# Shaping a nanobody against a plant protein

The target was a putative RNA-directed DNA polymerase from the 50 kb inversion clade.

Target sequence, possibly a single domain: MSKFDIEKFDGKISFSIWRVQMRVVLIQSRLKKVLDGKSKKPTSMTDDQWDELDEKTLSSIQLCLSNEVLLEVANKETVAALWLKLETLYMT

Starting nanobody, numbered sequentially like the target: QVQLVESGGGSVQAGGSLRLSCAASGNVSSLDVMGWFRQGPGKEREGVASIILILGGTYYTDSVKGRFTISQDNAKNTIYLQMNSLKPEDTAMYFCAGASARSVRGVFDLDYGYWGRGTQVTVSS

Predicted starting complex, target first:
């Protein structure tokens, strides 16, 4: 069995619940720092390594969004920017 | 370039089980998502199950939920499809596919960049 079944966020299910599930996955994958942005880059990591990690994480989170939601955030180029936009749009 | 090689197909009676494997080689670090697709005789290729590799998130088409399980072994660059409670309508050529998340918009889109040759699954009544 997979570790988690992450529902696609479609703007209709609870964002609060989906947000908690996605944060758990990111913490377990040691990707939580990417949510917080580049100010949290470890000194042991180069800028190129950070940018690659951010890009892979961003693209992977986008696959967990419906097309409708993705259109709202498609112009965001970092995980931190995408995450902030989702919270702005859907956090009640 | 990424190469994908499926194995584990075969013939089984309805109610039986099979486990498919797909080993990835080459530039495997370029892959963000892998999945299983199938094509029955005279039908269009359809998504079955997919996994987002860095996150471990899995997705299934409705007709296989509760019966099929996709999983990964990152050390071997391999994904699996455990197929239980097989039905005659599951008969198809099963393809492994892989993509960068930048190259696909959905986990079941057919524009994955890399495809295996397929492995046949035949379920008899």
């Amino acid at each position: 069995m997979s570790k988690f079944d992450i529902e696609k966020f479609d703007g209709k299910i609870s964002f609060s619940i989906w947000r908690v599930q996605m944060r758990v996955v990111l913490i377990q994958s040691r990707l939580k720092k990417v949510l917080d942005g580049k100010s949290k880059k470890p000194t042991s990591m180069t800028d190129d390594q950070w940018d690659e990690l951010d890009e892979k994480t961003l693209s992977s989170i986008q696959l967990c969004l419906s097309n409708e939601v993705l259109l709202e955030v498609a112009n965001k180029e970092t995980v931190a920017a995408l995450w902030l936009k989702l919270e702005t749009l859907y956090m009640t | 370039q990424v190469q994908l090689v499926e194995s584990g197909g075969g013939s089984v009676q309805a109610g039986g089980s099979l486990r498919l494997s797909c080993a990835a080689s080459g530039n495997v670090s370029s892959l963000d998502v892998m999945g299983w697709f199938r094509q029955g005789p005279g039908k269009e290729r359809e998504g079955v199950a997919s996994i987002i590799l860095i996150l471990g998130g899995t997705y299934y088409t409705d007709s296989v939920k509760g019966r099929f399980t996709i999983s990964q072994d990152n050390a071997k660059n391999t994904i699996y499809l455990q197929m239980n409670s097989l039905k005659p309508e599951d008969t198809a050529m099963y393809f492994c596919a892989g993509a960068s998340a930048r190259s696909v918009r959905g986990v079941f889109d057919l524009d994955y960049g890399y495809w295996g040759r397929g492995t046949q699954v035949t379920v008899s009544s």

Nothing here comes from a binding experiment: every structure and effect is a prediction.

## Mutant 1: L55S

In terms of predicted binding, L55S was a step backward from the starting design. It traded a hydrophobic side chain in the binder's CDR2 loop for a small polar one. Neither version could be placed reliably on the target, so we had no contacts to explain the loss.

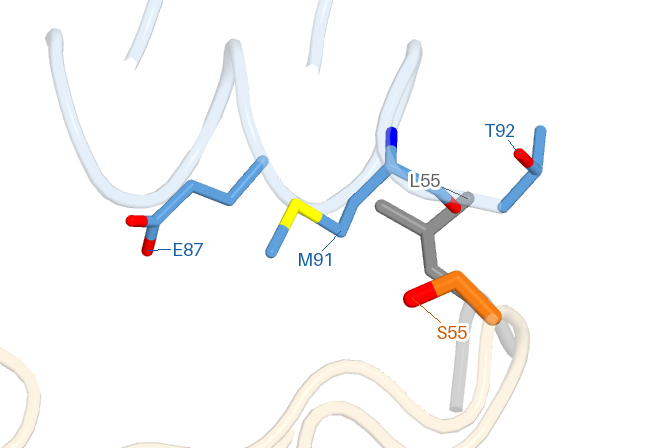
L55S near target E87, M91 and T92, the old binder overlaid on the new pose, with the old side chain gray, the new one orange and target residues blue. Each close-up shows one of several predicted models, with close polar atoms joined by dashes; the text follows the consensus of the predictions, so the two can differ.

## Mutant 2: D32E

My read on the prediction for D32E was a probable loss in affinity. This CDR1 substitution kept the negative charge and added one carbon of reach. The binding mode remained uncertain, as did the reason.

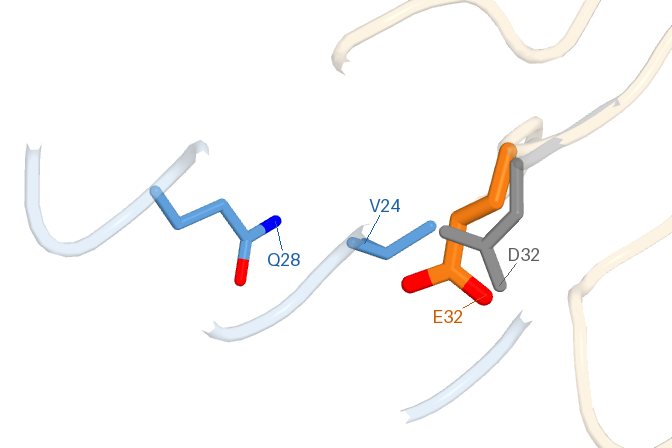
D32E near target V24 and Q28, with the old binder overlaid on the new pose.

## Mutant 3: L55P

When L55P went into the binder, computed binding went down. Proline restricts the backbone and removes a hydrogen-bond donor, which may have strained CDR2, but we still had no trustworthy complex to inspect.

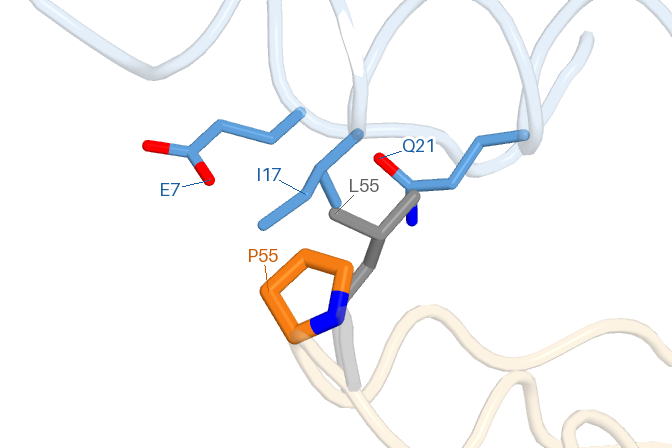
L55P near target E7, I17 and Q21, with the old binder overlaid on the new pose.

## Mutant 4: V28I/D32N/L55I

For V28I/D32N/L55I, the predicted call was enhanced binding, and this mutant became the running best. Now we had a credible pose. Binder N32, a neutral amide in place of an acid, hydrogen-bonded to target S60. Binder I55 rested against target V25 and S60, a helical surface suited to an aliphatic side chain. Binder I28, in CDR1, made no consistent contact. Because the three arrived together, I could credit none individually.

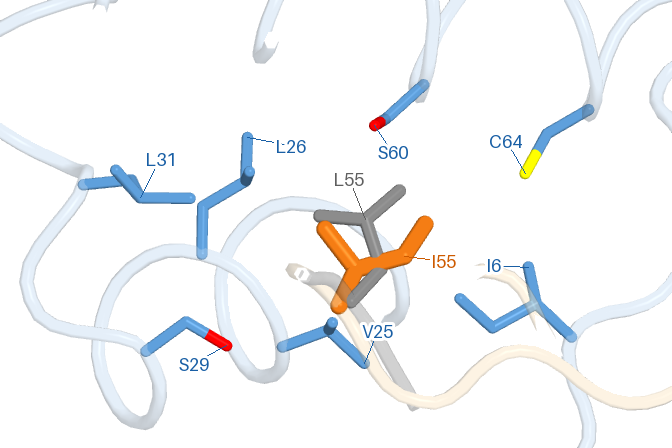
L55I among target I6, V25, L26, S29, L31, S60 and C64.

## Mutant 5: I54D

I54D likely disfavored complex formation in the model. In CDR2, binder I54 had leaned on target L31 while making a backbone hydrogen bond to target S29. With aspartate, the pose became unreliable. Presumably, shedding water from a charged group to sit beside a leucine cost too much.

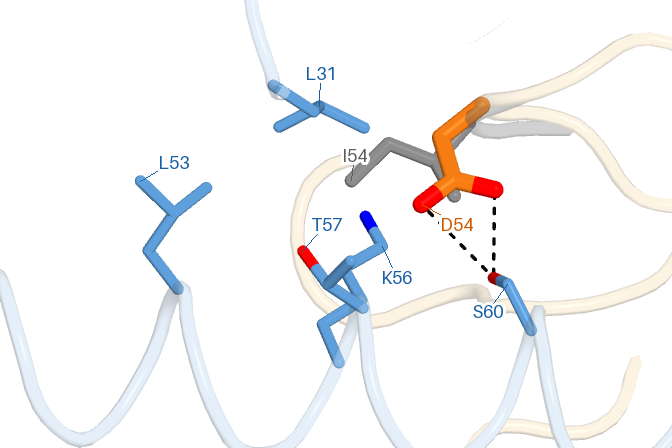
I54D beside target L31, L53, K56, T57 and S60.

## Mutant 6: S103D

Against the running best, S103D was predicted to make a poorer binder. Binder S103, in CDR3, had only grazed target L63, yet the mutant had no dependable placement. So faint a contact explained little, though the added charge may have disturbed the loop.

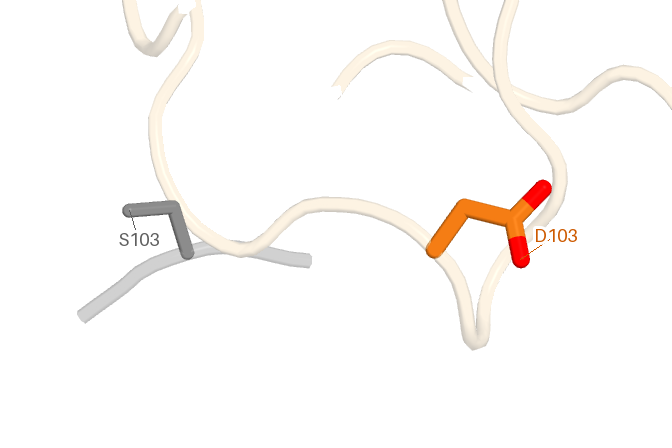
S103D overlaid on the earlier design's pose, with no target residue close enough to draw.

## Mutant 7: R102Y

R102Y was a setback for predicted binding. Binder R102, also in CDR3, had hydrogen-bonded to target Q62, and with tyrosine the model no longer settled on a pose. A rigid, neutral ring probably could not replace arginine's flexible reach and charged tip.

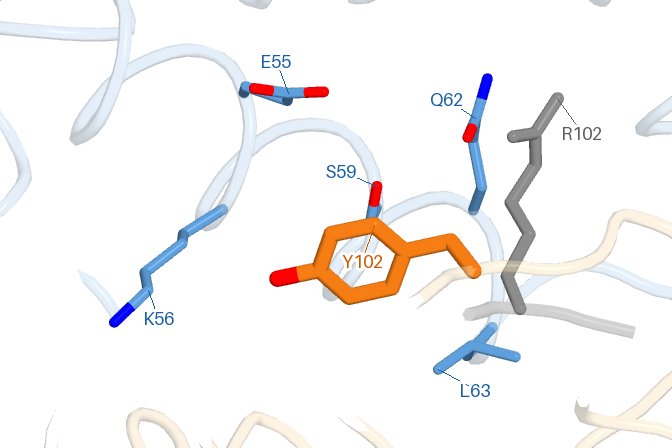
R102Y beside target E55, K56, S59, Q62 and L63.

## Mutant 8: I54L

I read the prediction for I54L as a probable gain in affinity, and we carried it forward. Binder L54 kept the contact with target L31 and added K56 and T57, although the backbone bond to target S29 was gone. Binder A101 also met target L63. Leucine is the same size as isoleucine but branches farther from the backbone, which apparently fitted this patch better.

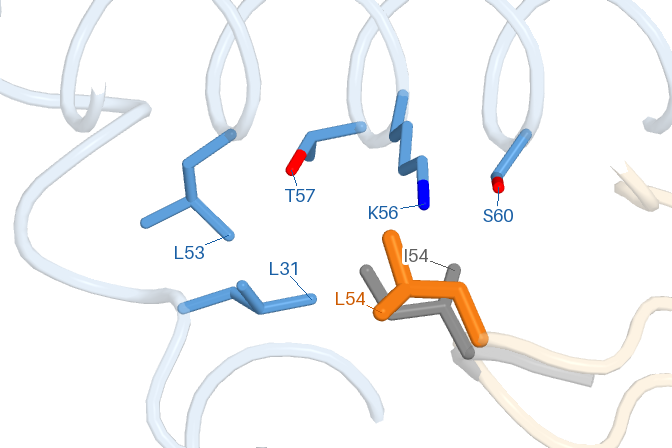
I54L beside target L31, L53, K56, T57 and S60.

## Mutant 9: L54Y

With L54Y, modelled binding to the target fell. Locally, you might have been encouraged: tyrosine kept target L31, K56 and T57 and added L53. Binder Y59 also reached target I6, and binder F108 reached target L71. But binder A101, V107 and L110 all let go of target L63. My inference was that the larger ring shifted the nanobody at the expense of its CDR3 grip.

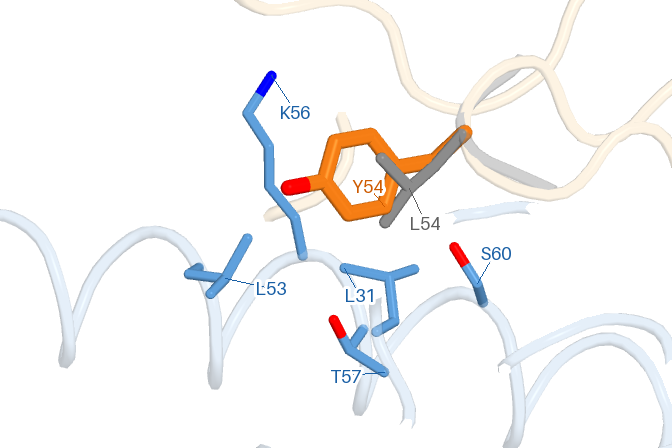
L54Y beside target L31, L53, K56, T57 and S60.

## Mutant 10: S103G/R105S

The predicted call on S103G/R105S was stronger binding, making this the new running best. Neither CDR3 position touched the target consistently, before or after. Elsewhere, binder N32 regained its hydrogen bond to target S60, binder A101 met target S59, and binder R102 lay against target E55. Contacts from binder Y59 to target K8 and binder L110 to target L63 disappeared. The smaller residues may have let the loop resettle, but their contributions could not be separated.

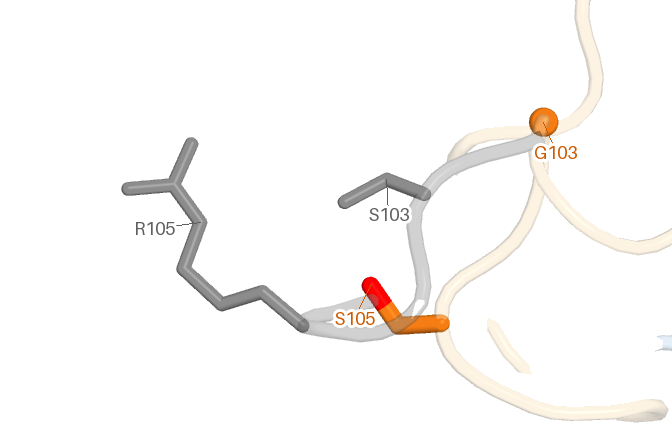
S103G/R105S, with the old binder overlaid on the new pose and no target residue close enough to draw.

## Mutant 11: S29R/I55V/R102K

S29R/I55V/R102K likely disfavored complex formation, and by a large predicted margin. No convincing pose survived. Binder S29, in CDR1, had made a backbone hydrogen bond to target K56, and binder I55 had covered target V25 and S60. Binder R102 had touched target E55 and S59, salt-bridging to E55 and hydrogen-bonding to Q62.

Each substitution offered a possible cause: arginine brought positive charge near a lysine, valine shortened a hydrophobic contact, and lysine lacked arginine's broad hydrogen-bonding group. This mutant could not tell us which mattered.

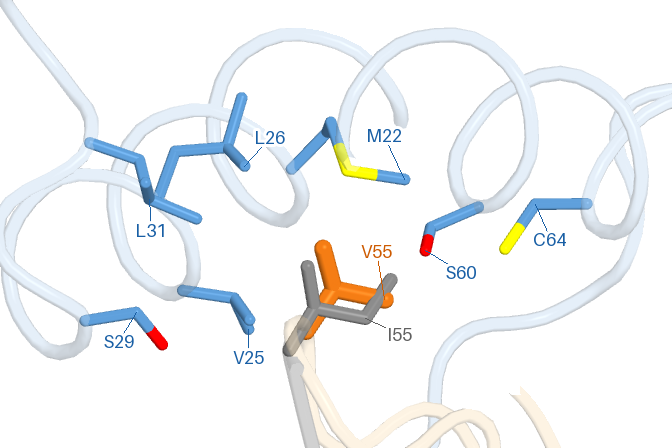
I55V among target M22, V25, L26, S29, L31, S60 and C64.

## Mutant 12: G57V

Against the running best, G57V was predicted to give a far better binder, and we kept it. Binder G57, in CDR2, had merely brushed target F4. Valine supplied a side chain that nestled against target V25, already a partner of binder I55. Binder Y59 picked up target K8 and C64, and binder R102 gained a backbone hydrogen bond to target S59.

The gain came even though binder A101 left target S59 and L63, and R102 lost its salt bridge to target E55. Filling a hydrophobic gap, and perhaps steadying CDR2, seemed to outweigh those losses.

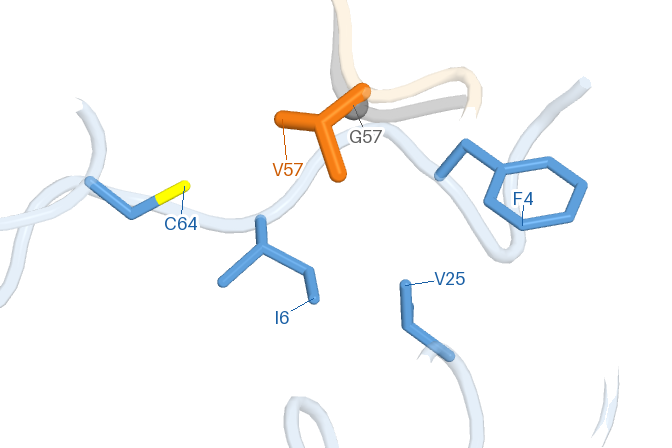
G57V beside target F4, I6, V25 and C64.

## Mutant 13: Y59R

In predicted binding, Y59R was a step backward. At this CDR2 position, arginine preserved tyrosine's hydrogen bond to the backbone of target I6 but lost the packing against target K8 and C64. Hydrogen bonds from binder T58 to target D5 and binder R102 to target S59 went too. That suggested the flat ring mattered beyond its hydroxyl, and a positive charge near target K8 may also have hurt.

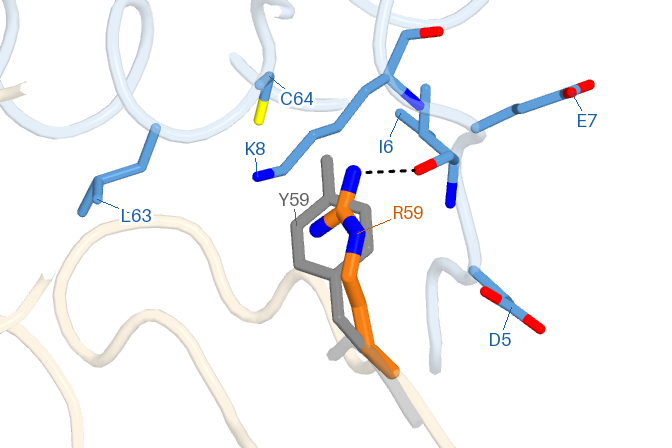
Y59R beside target D5, I6, E7, K8, L63 and C64.

## Mutant 14: S29N

My read on the prediction for S29N was probably no real difference, so we retained serine. Both binder residues made the backbone hydrogen bond to target K56. A bond of that kind can plausibly survive a swap between modest polar side chains.

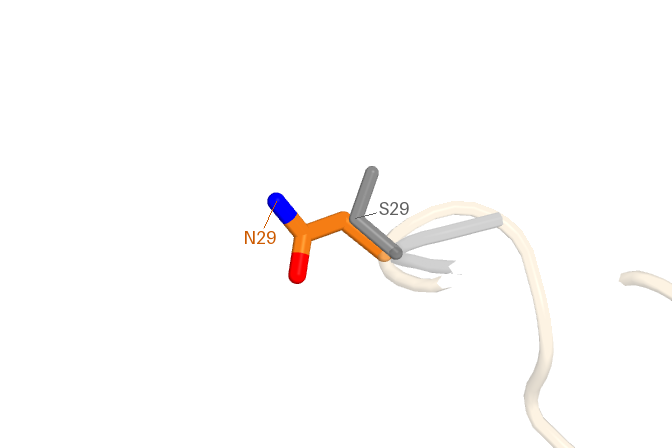
S29N, with no target residue close enough to draw.

## Mutant 15: I55H/Y59V

When I55H/Y59V was introduced, computed binding dropped sharply and the pose became uncertain. Histidine put a polar ring where binder I55 had met target V25 and S60. Valine removed the tyrosine that had bonded to the backbone of target I6 and pressed against K8 and C64. Either change, or both, could have been responsible.

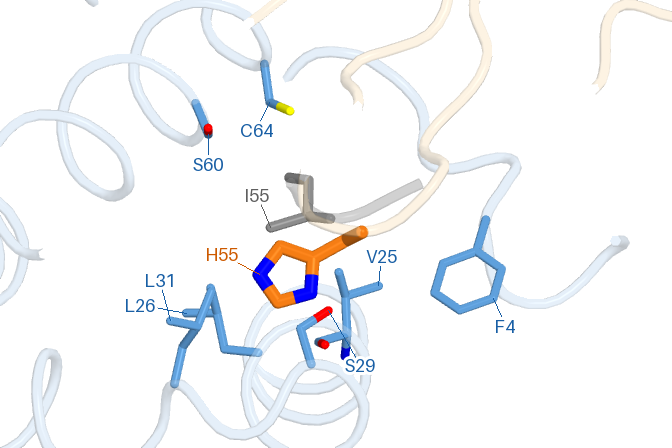
I55H overlaid on the earlier design's pose, among target F4, V25, L26, S29, L31, S60 and C64.

## Mutant 16: I55L

For I55L, the predicted call was essentially unchanged binding, so isoleucine stayed. The restored leucine kept target V25 and S60 and added I61. Binder T58 traded its hydrogen bond to target D5 for one to the backbone of F4. Binder Y59 touched target E7 but lost its bond to I6, binder T69 met target K3, and binder R102 lost its bond to target S59. These exchanges apparently balanced, suggesting that either aliphatic isomer suited this position.

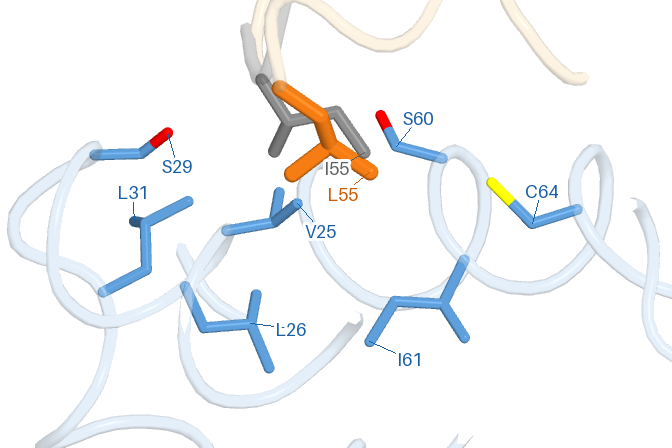
I55L among target V25, L26, S29, L31, S60, I61 and C64.

## The overall best design

Mutant 12 was the overall best, carrying V28I/D32N/I54L/L55I/G57V/S103G/R105S. It had a confidently modelled interface and far better predicted binding than the start.

Its sequence was: QVQLVESGGGSVQAGGSLRLSCAASGNISSLNVMGWFRQGPGKEREGVASIILLIGVTYYTDSVKGRFTISQDNAKNTIYLQMNSLKPEDTAMYFCAGASARGVSGVFDLDYGYWGRGTQVTVSS

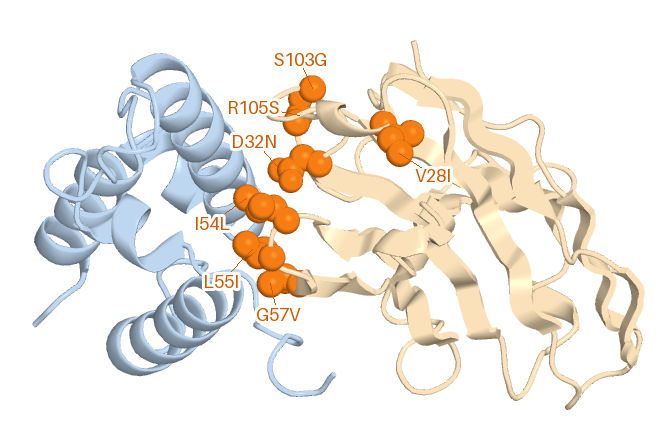
The whole final complex, with the target pale blue, the binder pale orange and side chains that differ from the start as orange spheres.

## What this target wanted from a binder

The predictions favored an aliphatic CDR2 against the target's helices: leucine at binder 54 for target L31, K56 and T57, isoleucine or leucine at 55 for target V25 and S60, and valine at 57 for target V25. Binder V33, I52 and V107 covered target L63. Along the target's N-terminal loop, binder T58 hydrogen-bonded to F4 and D5, while position 59 favored tyrosine, bonding to target I6 and packing against K8 and C64.

Around that core, binder N32 bonded to target S60, serine or asparagine at binder 29 made a backbone bond to target K56, and binder A101 rested against that same lysine. Arginine fared best at binder 102, ending with a backbone bond to target S59. Small residues at binder 103 and 105 helped as a pair.

The predictions argued against an acid or a bulky ring at binder 54, an acid at 103, tyrosine at 102 and arginine at 59. With less structural support, they also disfavored serine or proline at 55 and glutamate at 32.